Substitutions in a nanobody against a Pseudomonas acyl carrier protein

This site on an acyl carrier protein from an unclassified Pseudomonas mixes exposed hydrophobic side chains with acidic ones, across helices and loops. A binder has to cover the greasy patches while leaving the nearby carboxylates either water or a polar partner. Every structure here was computed, and the binding outcomes were inferred from those models without any measurement.

Target sequence: MDILSVELEIDRQVICVLAATLFVGRRQVEVESRLVEDLYMDSISMVEVVMALNEMFGIELSESGVEEWKTVKDICILVREMSLMR

Starting nanobody (VHH): QVQLVESGGGLVQAGGSLRLSCAASGRIPSNATFGWFRQAPGKEREIVGAIMWSSGSTYYADSVRGRVTISRDYAQNTVYLQMNSLKPEDTAVYYCAAKQRDPDRPPPGGGRVFYWGQGTQVTVSS

Numbering runs sequentially along each chain, rather than by an antibody scheme. All substitutions were in the nanobody. Each trial was built on and compared with the reference, meaning the best design so far, initially the starting sequence.

Trial 1. R112F + F114K, both in CDR3, left predicted binding unchanged. F112 still lay against target F23 but lost arginine's salt bridge to target E48 and hydrogen bond to the target T21 backbone. K114 kept contact with target I44 and formed a salt bridge with target D42, so one ion pair may have compensated for the other.

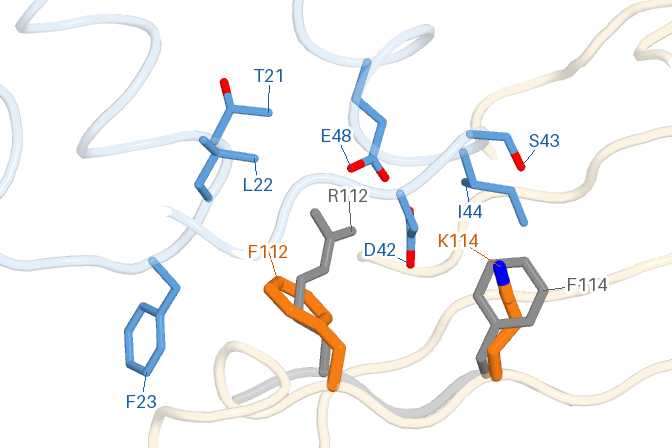
R112F + F114K near target T21, F23, D42, I44 and E48, with old side chains gray, new ones orange and target residues blue. Only one of the repeated predictions is pictured each time, with dashes for its possible hydrogen bonds; the description keeps to bonds found in a majority of the models.

Trial 2. With Y59T in CDR2, predicted binding was weaker. Tyrosine had covered the target's helical V47, V50 and M51, and the variant could not be placed reliably. Threonine was probably too short to span that hydrophobic patch.

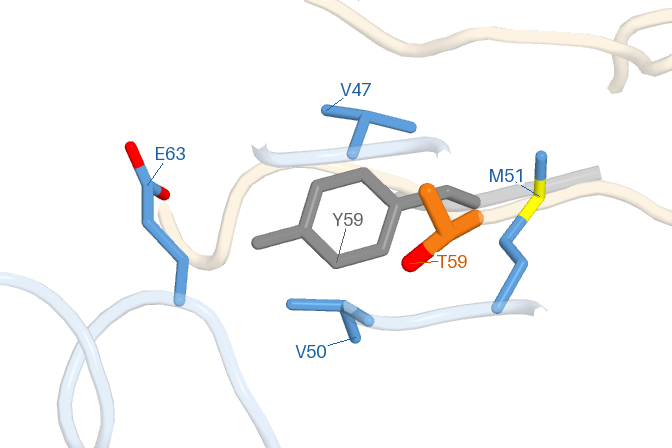
Y59T beside target V47, V50 and M51.

Trial 3. T33K in CDR1 was predicted to be deleterious. Threonine had rested against target I44 and E48, hydrogen bonding to the latter, whereas lysine gave no dependable model of the complex. A positive charge looks attractive beside glutamate, but the long side chain may not have fitted.

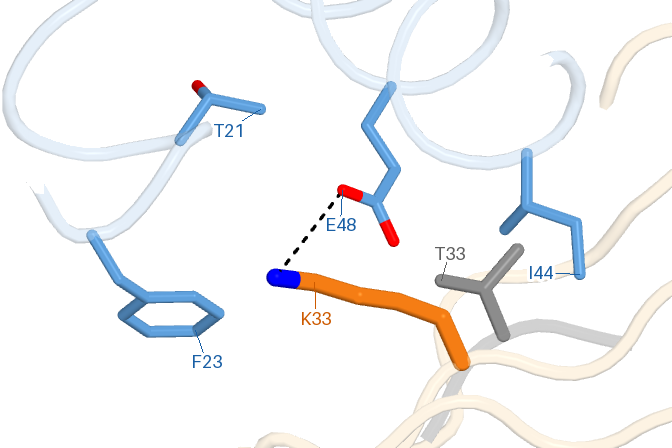
T33K beside target I44 and E48.

Trial 4. K99Y + R101H in CDR3 was neutral in the prediction. Y99 gave up lysine's salt bridge with target D42 and lay against target I44 and E48, while H101 kept arginine's contact with target F23. The nanobody shifted, gaining contacts at target M51 and S64 and losing several others, perhaps an even trade.

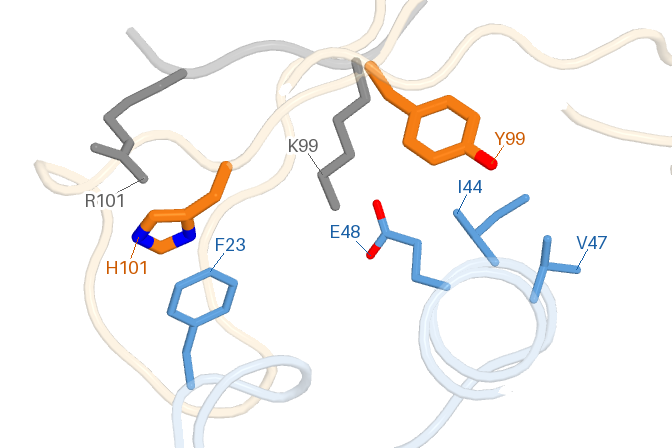
K99Y + R101H near target F23, I44 and E48, with the old binder overlaid on the new pose.

Trial 5. Predicted affinity rose with N31D in CDR1, and this design became the reference. Asparagine had only grazed target F23, and aspartate grazed both F23 and E48. Elsewhere, binder I47 and Y59 lost some hydrophobic contact, and binder R65 lost its salt bridge to target E60. These contacts do not explain the gain.

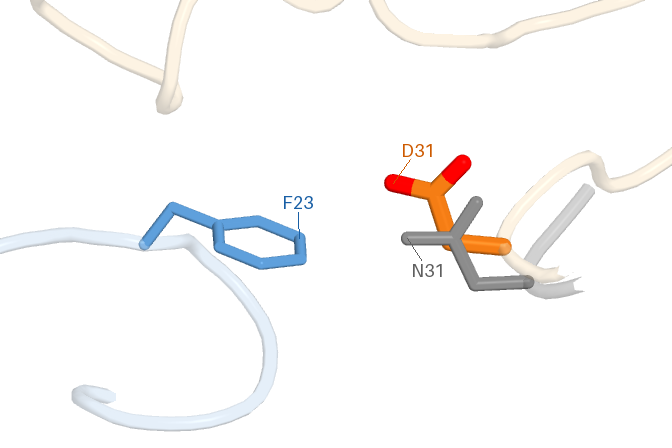
N31D near target F23.

Trial 6. T58S in CDR2 made no difference to predicted binding. Both residues merely brushed target M51, so the deleted methyl group had probably contributed little.

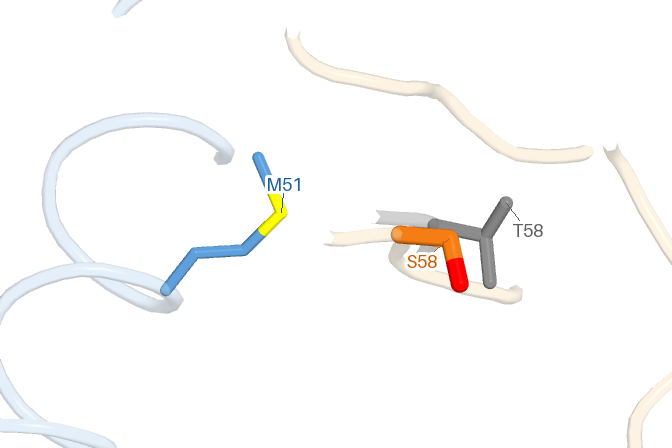
T58S near target M51.

Trial 7. P108V + R112Y in CDR3 came out behind in the prediction. Proline had sat against the target's loop residue Y40, but valine found no stable contact. Y112 retained target F23 and hydrogen bonded to the target T21 backbone, while binder K99 took over the salt bridge to target E48. Losing proline's ring contact or rigidity may have mattered, though neither substitution was tested alone.

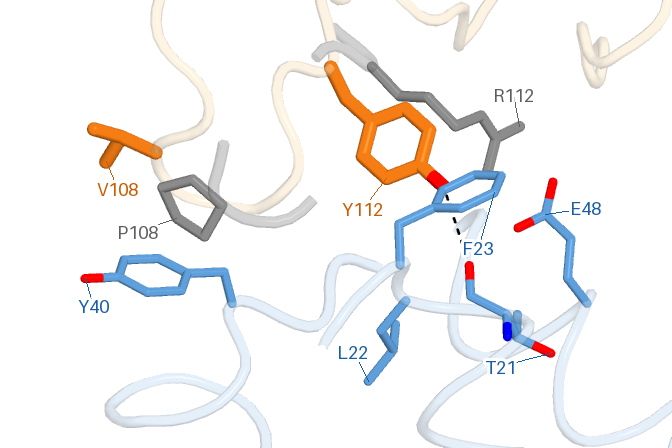
P108V + R112Y near target T21, F23, Y40 and E48.

Trial 8. For T33S + G109D, in CDR1 and CDR3 respectively, predicted binding was greatly reduced. No trustworthy pose emerged. Serine kept a hydroxyl but lacked threonine's methyl group, a possible loss beside target I44. Aspartate added charge where glycine had skimmed the target's hydrophobic L22, F23 and V24. Either could have been responsible.

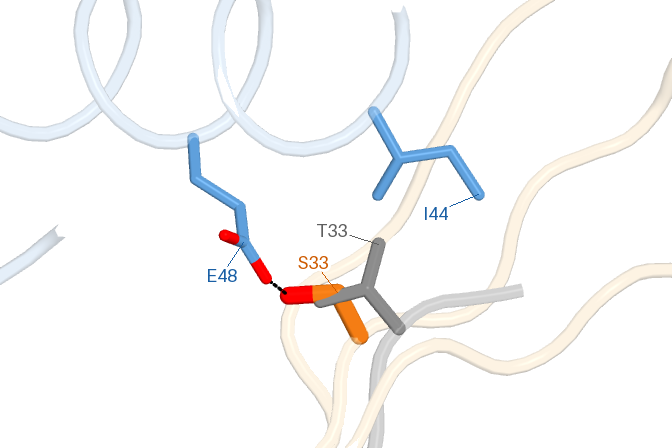
T33S beside target I44 and E48.

Trial 9. G109I in CDR3 was predicted to be neutral. Glycine's faint contacts with target L22, F23 and V24 disappeared, and isoleucine made no persistent ones. The position evidently tolerated bulk without profiting from it.

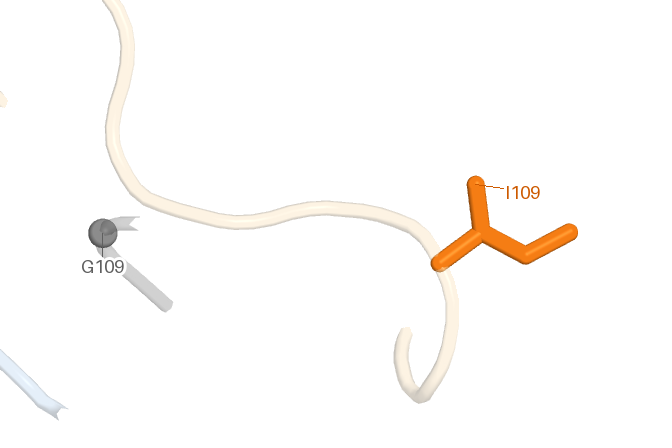
G109I, with the old binder overlaid on the new pose and no target residue near enough to draw.

Trial 10. After S57A + Y59R in CDR2, predicted affinity held level. A57 settled against target M51, which serine had hardly reached. R59 kept tyrosine's contact with target V47, added V50 and hydrogen bonded to the target L61 backbone. Arginine's long aliphatic stem could plausibly cover a surface that threonine could not.

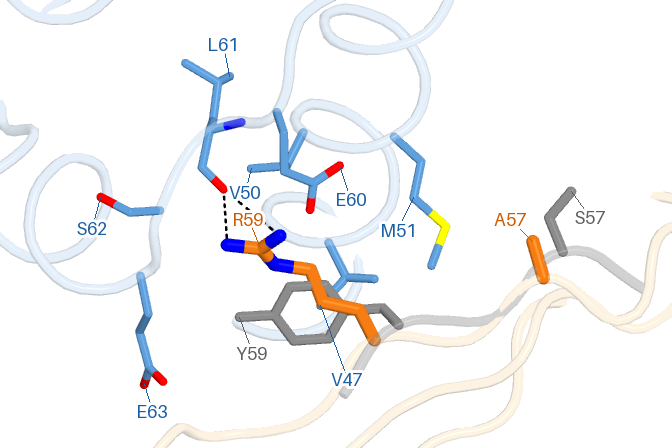
S57A + Y59R near target V47, V50, M51 and L61.

Trial 11. R105S + F114T in CDR3 made predicted binding much stronger, and the pair joined N31D in the reference. Position 105 had no lasting target contact before or after. Phenylalanine had lain against target D42 and I44, whereas T114 hydrogen bonded to D42, and binder K99 gained contact with target S45. A hydroxyl probably suited the carboxylate better than a ring did, but the two substitutions were not separated.

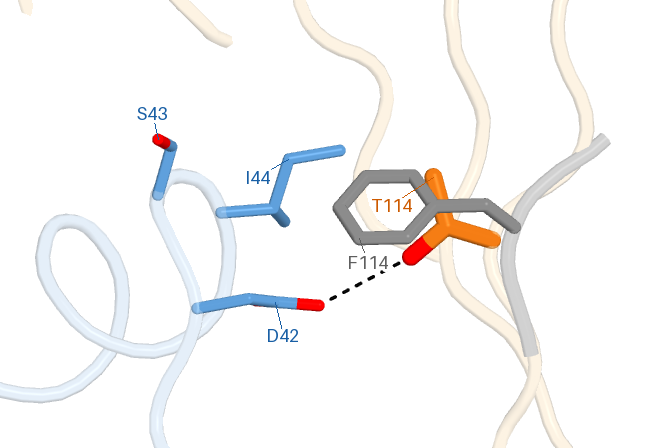
F114T beside target D42, S43 and I44.

Trial 12. M52R in CDR2 left predicted binding about the same. Methionine had rested on target E48 and M51. Arginine retained M51 and hydrogen bonded to the E48 backbone without forming a salt bridge. Binder Y59 also gained contacts with target V50 and E63, to no net benefit.

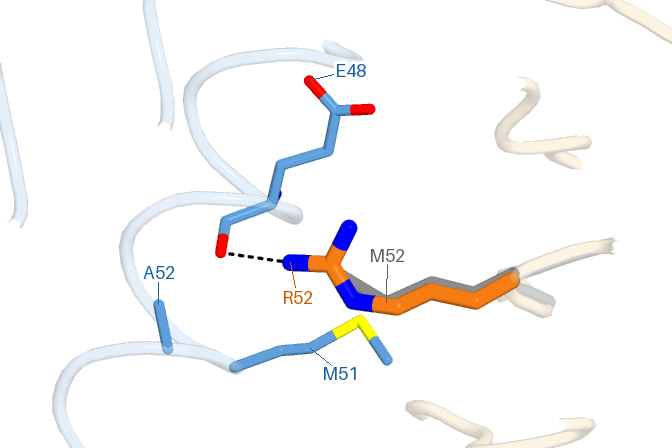
M52R beside target E48 and M51.

Trial 13. Predicted affinity fell with P108T + R112F in CDR3. T108 lost proline's contact with target Y40, and F112 lay against target L22 and F23 but could not pair with target E48. The hydrogen bond from binder T114 to target D42 also vanished. R112F had been tolerated in trial 1, which casts suspicion on replacing proline, although the accompanying sequence differed.

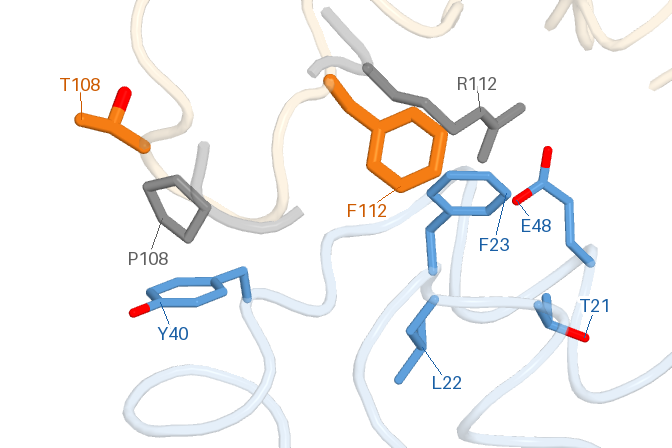
P108T + R112F near target L22, F23, Y40 and E48.

Trial 14. T33D + R101M, in CDR1 and CDR3, came out far behind in the prediction. D33 lost threonine's contact with target I44 and its hydrogen bond to target E48, instead setting one carboxylate against another. M101 touched target F23 more fully than arginine had. Charge repulsion at position 33 seems the likelier cause.

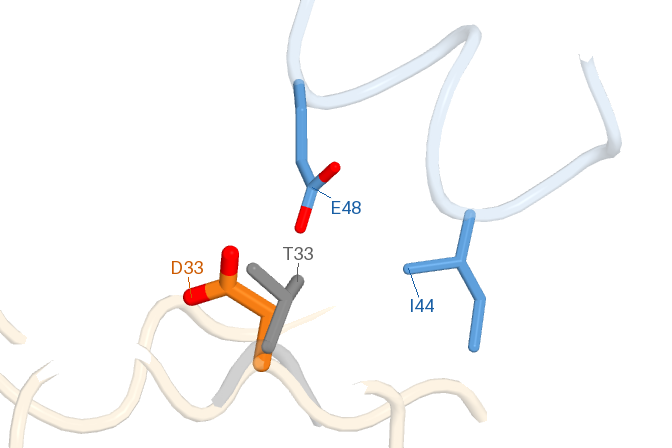
T33D beside target I44 and E48.

Trial 15. T33H + P108W, in CDR1 and CDR3, was predicted to be strongly deleterious. Large rings replaced the compact residues that had met target I44, E48 and Y40, and the complex could not be modelled with confidence. Crowding at either position was plausible.

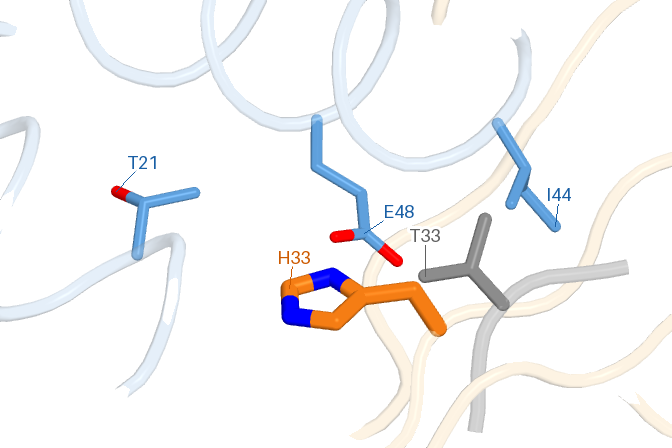
T33H near target T21, I44 and E48.

Trial 16. With T33V alone in CDR1, predicted binding was reduced. Valine, nearly threonine's shape, still lay against target I44 and E48 but could not hydrogen bond to E48. Binder K99 also lost contact with target S45. This was the clearest suggestion that the hydroxyl mattered as well as the fit.

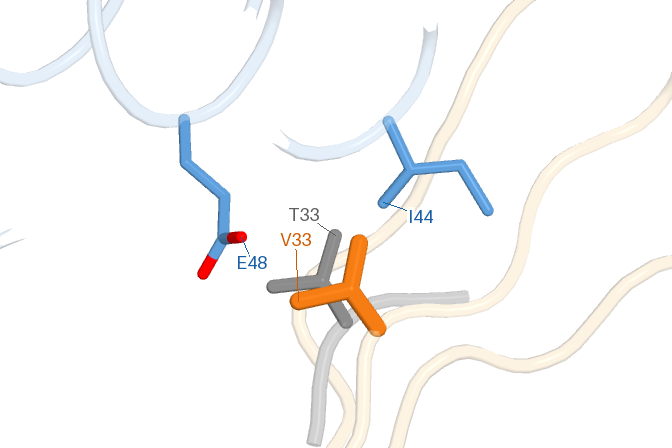
T33V beside target I44 and E48.

Trial 17. M52L + G109R, in CDR2 and CDR3, left predicted affinity unchanged. L52 kept methionine's contact with target M51 but lost target E48. R109 lay against target Y40, which glycine had only grazed. These small changes may have offset each other.

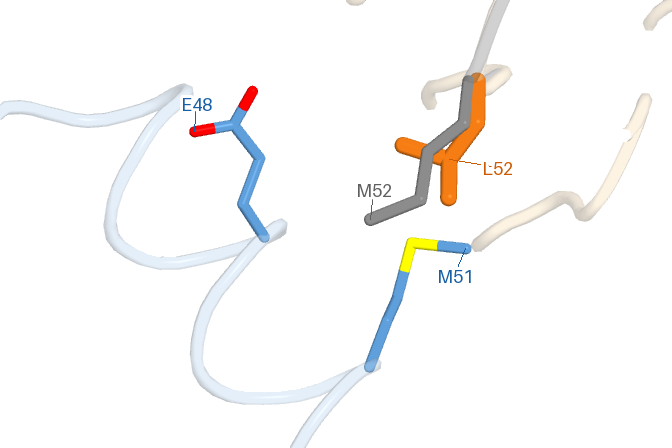
M52L beside target E48 and M51.

The best design overall was that of trial 11, carrying N31D + R105S + F114T. Its predicted binding was much stronger than that of the starting nanobody, and its modelled interface was moderately confident.

Final sequence: QVQLVESGGGLVQAGGSLRLSCAASGRIPSDATFGWFRQAPGKEREIVGAIMWSSGSTYYADSVRGRVTISRDYAQNTVYLQMNSLKPEDTAVYYCAAKQRDPDSPPPGGGRVTYWGQGTQVTVSS

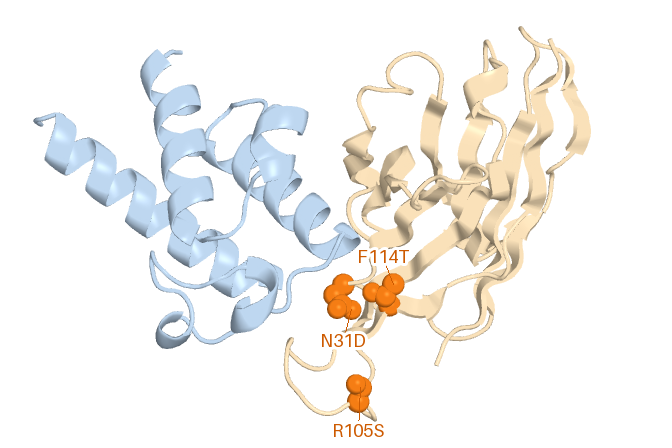
The final complex, with the target pale blue, the binder pale orange and side chains that differ from the start as orange spheres.

The predictions favored hydrophobic cover with well-placed polar partners for the acids. Binder position 33 appeared to need threonine's compact shape against target I44 and its hydroxyl for target E48, since every design that replaced it fell behind. Target V47 and M51 were covered by binder I47, M52 and Y59, with a long or aromatic residue favored at 59 and more freedom at 52. Framework F37 met target S43 and I44.

In CDR3, the favored arrangement placed K99 and T114 at target D42, P108 against target Y40, and R112 across target F23 and E48. Designs lacking P108 always did worse, though it was never changed alone. D31 and S105 belonged to the best design without an evident contact role. The models argue against bulk, charge or loss of the hydroxyl at 33, and against a short side chain at 59.